# Substitutions in a minibinder against cytochrome c

The target is cytochrome c from Alphaproteobacteria.

Target sequence: MRKLLITALVAMTATSAFAADTTKDDVVEARRAYFTLLGHDMGTLAAMAKGEVEYSVEKAKAASGNMMTVASYNAAGLYTPGTSNVDLPGKTRALPVIWEDMAGYQAKGKEFYQALVALNDVAGEGRPALGKALGKLGGTCKGCHKEFRAKDF

Starting binder sequence: DPLWVVDLLLQQYQRFRHRPRKERRRFRRRQRPQFRRFRRQIRQQGSDEDADDATGELDFLLWVDDVADEMDEETDDDDMDENEAIRRYFRHW

Folding the sequences together gives this model.
Amino acid sequence: MRKLLITALVAMTATSAFAADTTKDDVVEARRAYFTLLGHDMGTLAAMAKGEVEYSVEKAKAASGNMMTVASYNAAGLYTPGTSNVDLPGKTRALPVIWEDMAGYQAKGKEFYQALVALNDVAGEGRPALGKALGKLGGTCKGCHKEFRAKDF
Amino acid sequence: DPLWVVDLLLQQYQRFRHRPRKERRRFRRRQRPQFRRFRRQIRQQGSDEDADDATGELDFLLWVDDVADEMDEETDDDDMDENEAIRRYFRHW
């Protein structure tokens, strides 16, 4: 009986380690996709606010609404421990300090979300109102990047 | 009037939009200290809430310049314009 228990324990630990590594790659891919979607719609809004593309109420509201939709996703599951740039070099620029100061990282996320809600409230009110709201939103992006994202892979 | 500063900066973006990346970078770096000084002066004229309203668009345009400079340090892509820099700014988390 004890020999069979030892064999079963070894097999279980090997299976768990393999599954954990696969899960970490999937988490990082999903995390990067989350931010890629935000960047896509941010670029659409910024082009209108800079006057490079004609401002459209419908396009501004759609892009802002897309960012609200992405930001409503519960991102807690995207931060599995062991998914920093030290753990997975070349796959992410997320710094280990995110997990060392999760409260500080979440506070930056809250500042971003609050600025995004304000943007969404005014996105259809014209190019100047859009530009003002993007200024506040951009500041929250910079604040988070300075502390929590590496400059390189 | 803070609106003339925004209009001036928007006109300069359009004027330099099709210039080589190195010329656009040189323009941003030469003009940015002057526009930051204007921002500071505007903000000193009112309450904190009035200052945020007065400089909001200027804050956005200065943020675009900062993002473009950051992304220029990360790549040698001569085809990267400021809009592509913004999209790349969000990547790789």

All structures and binding effects described here are model predictions, and experiments might show something different.

## Step 1: Gln14→Leu

Gln14→Leu, in the binder's first helix, is predicted to improve binding. The glutamine makes a hydrogen bond to the backbone of target Gly51, whereas the leucine lies against both Gly51 and Glu52. Glycine leaves the backbone open to close approach, and covering this loop with a nonpolar side chain is probably worth more than an exposed hydrogen bond that water could also supply. The Leu14 variant becomes the working design.

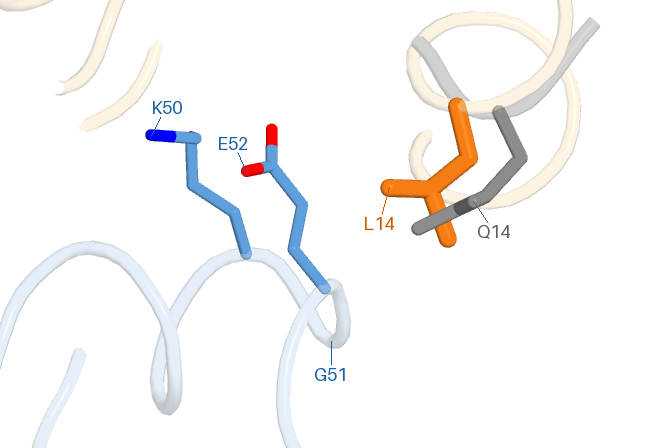
Gln14→Leu beside target Lys50, Gly51 and Glu52, with the old side chain in gray, the new one in orange and target residues in blue. Each close-up shows one of several predicted models, with close polar atoms joined by dashes; the discussion ignores those that don't recur across predictions.

## Step 2: Phe38→Tyr and Asp59→Asn

Together, Phe38→Tyr and Asp59→Asn are predicted to weaken binding greatly. Position 38, in the second helix, has no lasting contact with the target in either form, and position 59, in the third, only grazes target Gly135 before and after.

The differences appear elsewhere. Binder Asp7 loses its salt bridge to target Arg127, and binder Leu10 and Leu14 leave target Lys50 and Gly51. Binder Glu82 pairs with Lys50, while binder Asp81 comes near the like charge of target Glu52. This suggests a shift in how the binder sits, which cannot be assigned to either substitution alone. Neither is kept.

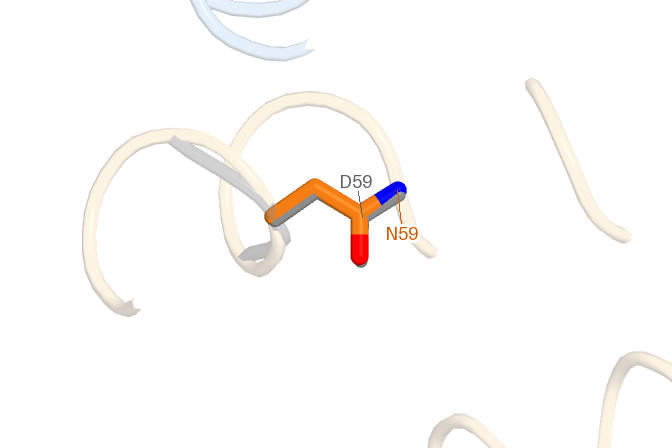
Asp59→Asn, with no target residue near enough to be drawn.

## Step 3: Asp66→Thr

Asp66→Thr, in the third helix, is predicted to impair binding. The salt bridge with target Lys142 gives way to simple contact with that lysine. Binder Glu70 also loses its bridge to target Arg149, although binder His92 gains contact with target Arg32. Threonine is short and β-branched, a poor fit for a helix, and may offer too little surface to make up for the lost charge pairing. Asp66 stays.

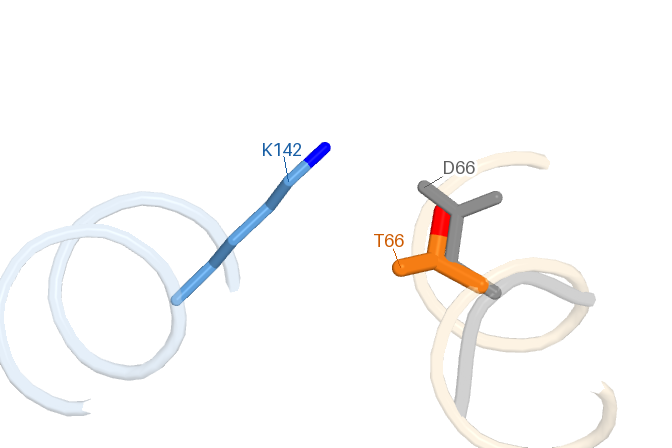
Asp66→Thr next to target Lys142.

## Step 4: Asp53→Glu

Asp53→Glu, also in the third helix, is predicted to be highly damaging. Both acids form a salt bridge with target Lys132, so the local contact does not explain the result. Farther off, the first helix loses its links from Asp7 to target Arg127 and from Leu10 and Tyr13 to target Lys50. Binder Asp52 and Glu82 pair with target Lys136 and Lys50, respectively, and binder Asp81 approaches target Glu52. Holding the charge one methylene farther out may favor a poorer placement of the binder. The working design keeps Asp53.

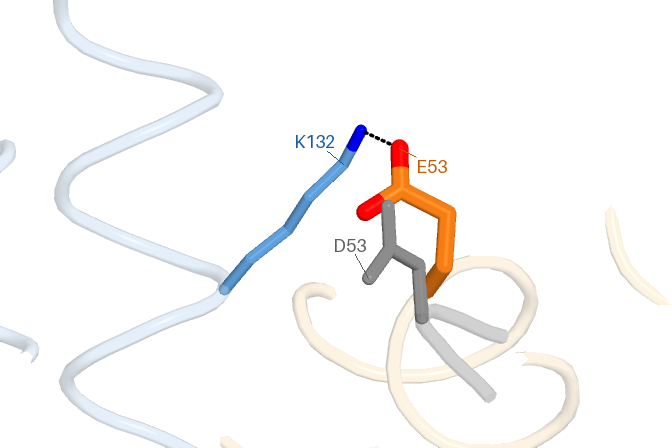
Asp53→Glu near target Lys132, with the old binder laid onto the new pose.

## Step 5: Glu74→Gln

Glu74→Gln, in the third helix, is predicted to be tolerated, with little change in binding. The salt bridge to target Arg93 becomes a hydrogen bond, and the amide also bonds to the backbone of target Lys151. Meanwhile binder Glu70 takes up a salt bridge with Arg93, which may be why the charge at position 74 is dispensable. The substitution is not carried forward.

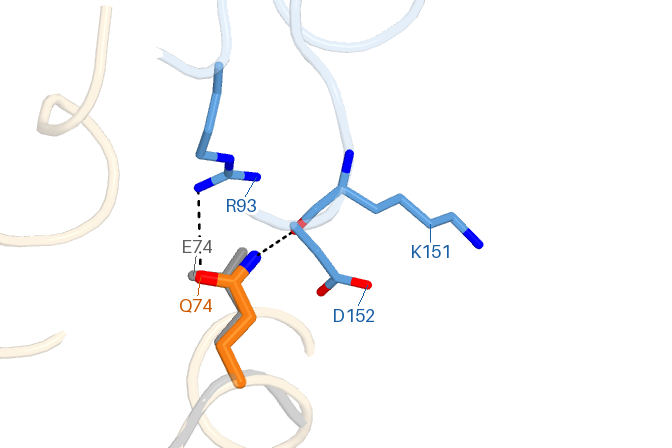
Glu74→Gln among target Arg93, Lys151 and Asp152.

## Step 6: Glu57→Met and Glu74→Leu

With Glu57→Met and Glu74→Leu, both in the third helix, the design is predicted to bind better. Glu57 forms a salt bridge with target Arg127 and touches target Pro128 and Gly131, while methionine keeps just the Gly131 contact. Leu74 gives up the bridge to target Arg93 and rests against target Asp152, and binder Glu70 again pairs with Arg93.

Binder Arg91 moves its backbone hydrogen bond from target Arg149 to Arg32 and meets target Thr36. Binder Val64 leaves target Lys50, and binder His92 loses its hydrogen bond to Arg32. Nonpolar side chains may suit these sites because they shed water more cheaply than carboxylates, but this step cannot divide the credit. Both substitutions enter the working design.

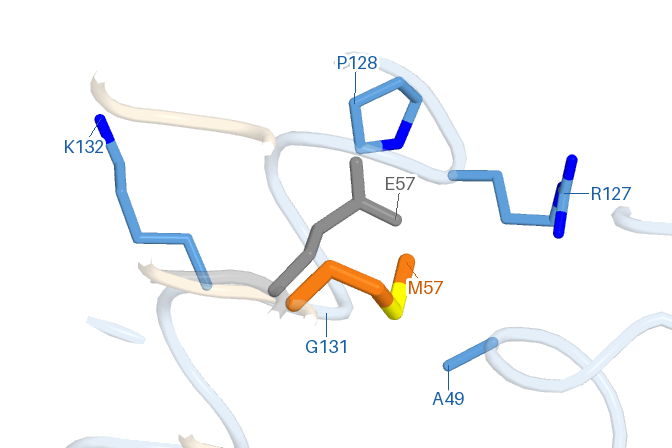
Glu57→Met with target Ala49, Arg127, Pro128, Gly131 and Lys132.

## Step 7: Leu10→Ile and Met57→Glu

The combination of Leu10→Ile and Met57→Glu is expected to hurt binding. In the first helix, Leu10 leans on target Lys50, but isoleucine, which branches closer to the backbone, makes no lasting contact. Glu57 recovers its bridge to target Arg127 and its contact with Pro128, and binder Val64 returns to Lys50. Either substitution could be responsible, and the working design takes neither.

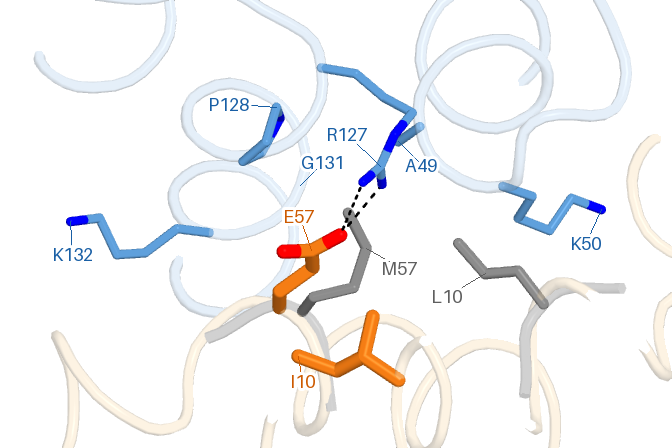
Met57→Glu and Leu10→Ile with target Ala49, Lys50, Arg127, Pro128, Gly131 and Lys132.

## Step 8: Asp78→Glu

Asp78→Glu leaves predicted binding about the same. The residue lies in a binder loop, and neither acid engages the target in a sustained way, so an extra methylene has little to disturb. Asp78 is retained.

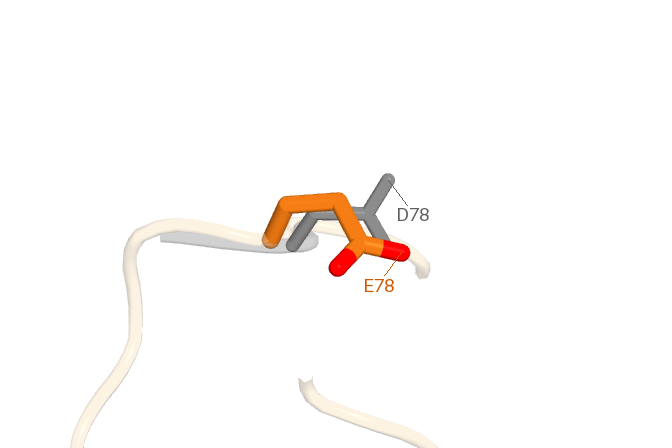
Asp78→Glu, with no target residue close enough to appear.

## Step 9: Met57→Glu

On its own, Met57→Glu is predicted to weaken binding. Glutamate again pairs with target Arg127 and touches Pro128 and Gly131, and binder Val64 regains target Lys50. However, binder Asp7 loses its own bridge to Arg127, and binder Leu14 and Arg17 let go of target Gly51 and Glu52.

This step isolates the benefit of methionine and shows that Ile10 is not needed to explain the loss in step 7. A plausible reason is that the surface at Gly131 is better covered by a flexible nonpolar chain than by a charged one. Met57 stays.

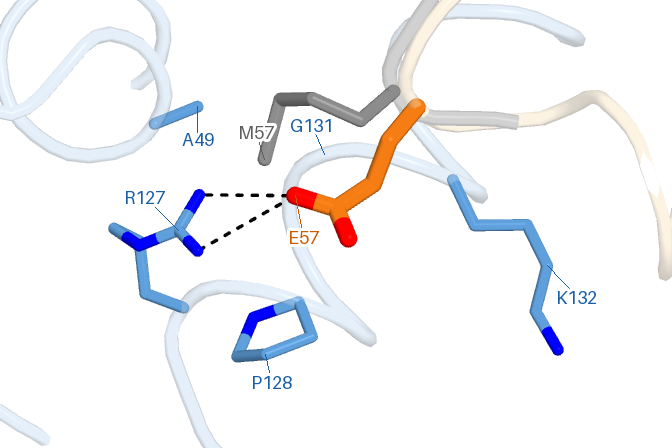
Met57→Glu beside target Ala49, Arg127, Pro128, Gly131 and Lys132.

## Step 10: Phe16→Val and Met57→Glu

The design carrying Phe16→Val and Met57→Glu is predicted to bind far worse. Neither residue at position 16, in the first helix, holds a contact with the target. Glu57 bridges to target Arg127 but no longer covers Gly131. Binder Asp7, Leu10 and Leu14 lose their partners, while binder Asp52 and Glu82 pair with target Lys136 and Lys50.

The loss exceeds that from Glu57 alone, so Val16 probably adds to it, perhaps by weakening the internal packing that positions the first helix. Both substitutions are discarded.

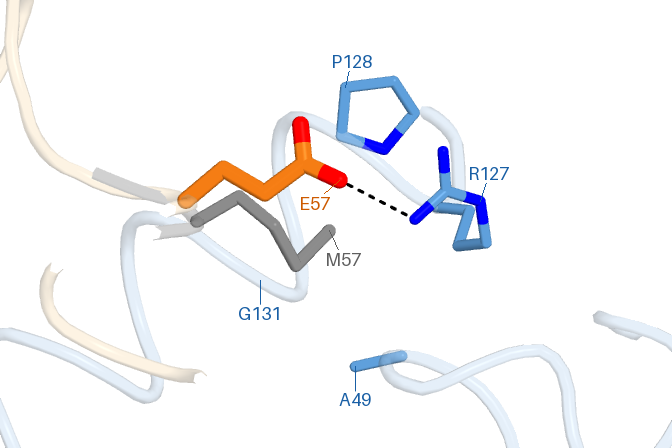
Met57→Glu with target Ala49, Arg127, Pro128 and Gly131.

## Step 11: Asp66→Phe

Asp66→Phe is predicted to be tolerated, neither helping nor hurting appreciably. The ring lies against target Lys142 in place of the salt bridge, and binder Glu70 loses its bridges to target Arg93 and Arg149. Binder Arg91 trades its backbone hydrogen bond to target Arg32 for packing, and binder His92 and Trp93 gain hydrogen bonds to target Arg93 and His145.

Since both threonine and phenylalanine remove the charge, its loss alone is unlikely to explain step 3, although the working design has changed since then. A broad ring may compensate by covering more of the lysine. Asp66 remains in place.

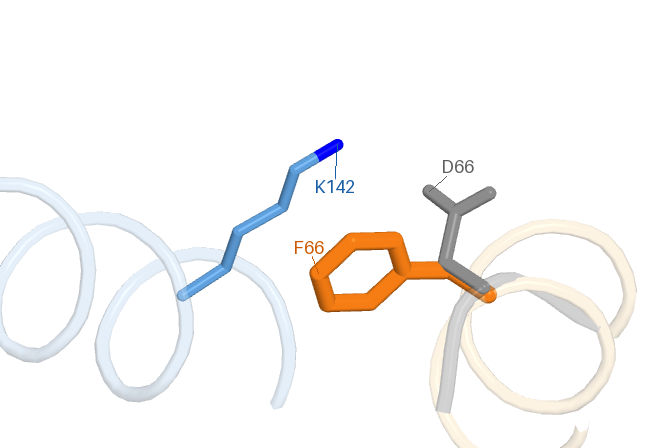
Asp66→Phe against target Lys142.

## Step 12: Arg91→Lys

Predicted binding is essentially unchanged by Arg91→Lys, in the fourth helix. Both residues touch target Thr36 and use their backbone to hydrogen-bond with target Arg32, and neither role appears to need a guanidinium group. Binder His92 and Trp93 add hydrogen bonds to target Arg93 and His145 without evident benefit. The working design keeps Arg91.

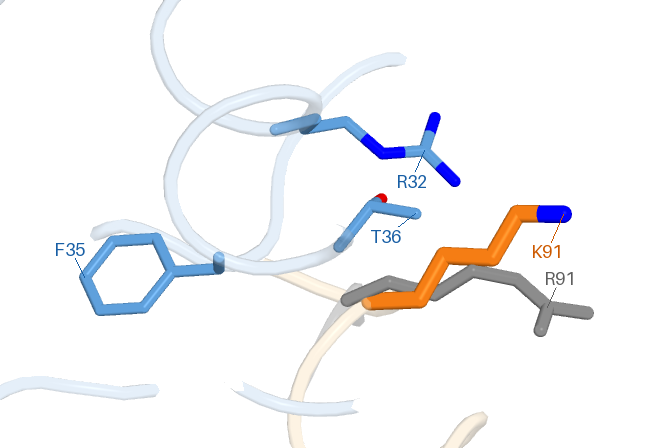
Arg91→Lys near target Arg32, Phe35 and Thr36.

## Step 13: Leu61→Val

Leu61→Val, in the third helix, is predicted to be neutral. Leucine only brushes target Lys50, and the shorter valine has no lasting contact, while binder Met57 picks up target Pro128. So marginal a contact probably contributes little. Leu61 is retained.

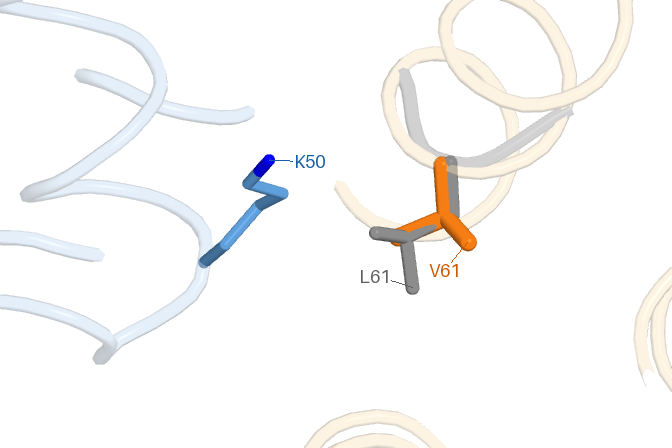
Leu61→Val near target Lys50.

## Step 14: Asp53→Glu and Met57→Glu

Made together, Asp53→Glu and Met57→Glu are predicted to impair binding severely. Glu53 keeps the bridge to target Lys132 and lies along that lysine, giving up target Pro128. Glu57 exchanges target Gly131 for Pro128 and a bridge to Arg127.

Once more, binder Asp7, Leu10 and Leu14 disengage as binder Asp52 and Glu82 pair with target lysines, and Glu82 also sits near the like charge of target Glu52. Each substitution has already been unfavorable alone, and neither is adopted.

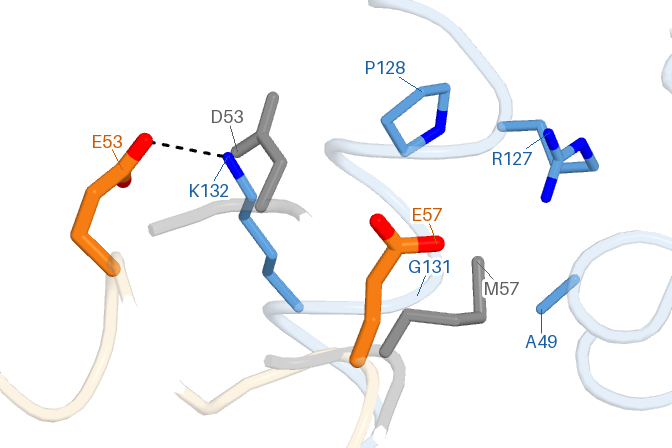
Met57→Glu and Asp53→Glu with target Ala49, Arg127, Pro128, Gly131 and Lys132.

## Step 15: Asp53→Met

Asp53→Met is predicted to be tolerated, with binding about level. Methionine gives up the bridge to target Lys132, keeps contact with Pro128 and adds Ala129. The bridge thus seems replaceable by nonpolar contact. Because methionine is also longer than aspartate, the trouble with glutamate probably lies in where it puts its charge, more than in length itself. Asp53 stays.

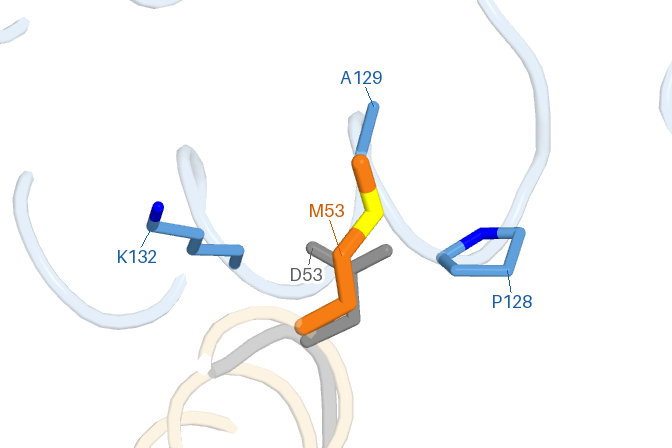
Asp53→Met beside target Pro128, Ala129 and Lys132.

## Step 16: Phe60→Asn and Trp93→Tyr

Phe60→Asn with Trp93→Tyr is predicted to weaken binding sharply. In the third helix, Phe60 spans target Ala46, Ala49, Lys50, Leu134 and Gly135, of which the small, polar asparagine reaches only Leu134. At the binder's C terminus, Tyr93 retains target Phe35, His145 and Arg149 but loses the tryptophan's contacts with Ala94, Tyr105, Cys144 and Phe148.

Its backbone still bonds to target Thr92 and now also to Arg31, and the neighboring binder Phe90 and His92 adjust their contacts. Both substitutions shrink a broad hydrophobic footprint, the likely cause of the loss, though their shares cannot be separated. Neither is kept.

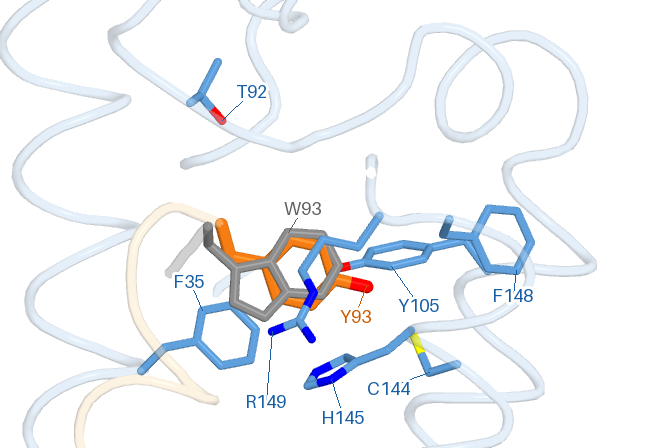
Trp93→Tyr among target Phe35, Thr92, Tyr105, Cys144, His145, Phe148 and Arg149.

## The final design

The best design overall is the one from step 6, carrying Gln14→Leu, Glu57→Met and Glu74→Leu. It is predicted to bind better than the starting design, and its interface is modelled with confidence.

Final binder sequence: DPLWVVDLLLQQYLRFRHRPRKERRRFRRRQRPQFRRFRRQIRQQGSDEDADDATGMLDFLLWVDDVADEMDELTDDDDMDENEAIRRYFRHW

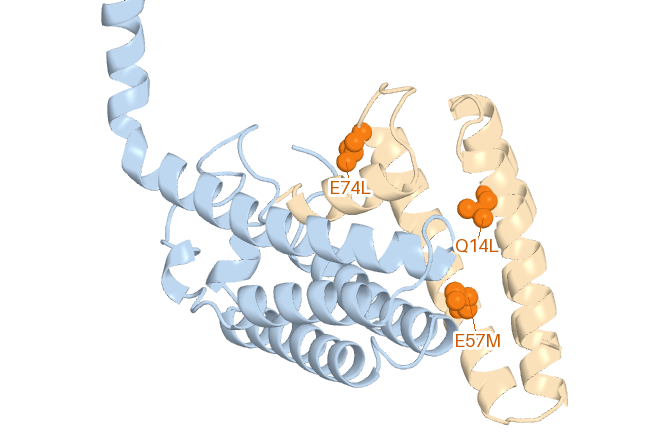
The final complex, with the target in pale blue, the binder in pale orange and the side chains that differ from the start as orange spheres.

## What this target asks of a binder

The predictions favor an interface built on large aromatic side chains. Binder Phe60 covers the target patch around Ala46 and Leu134, and binder Trp93 fits among target Phe35, Tyr105, Cys144, His145 and Phe148, though these positions were tested only together. Binder Trp63 and Phe90, near target Met42, and Tyr89, against target His145, also contribute in the model but were never varied.

At the edges, the predictions favor nonpolar residues over target glycines: leucine at binder position 14 over Gly51 and methionine at 57 over Gly131. Position 74 accepts an uncharged residue, with binder Glu70 pairing with target Arg93. Position 53 takes aspartate or methionine, and position 66 aspartate or phenylalanine. The conservative changes tried at 61, 78 and 91 matter little.

The predictions disfavor glutamate at 53 or 57, threonine at 66, and shrinking Phe60 and Trp93 together. They also advise caution with residues that have little or no target contact, such as binder Phe16, Phe38 and Asp59. Several of the largest predicted losses coincide with the first helix letting go of target Lys50 and Arg127, and the new salt bridges that form elsewhere do not make up for them.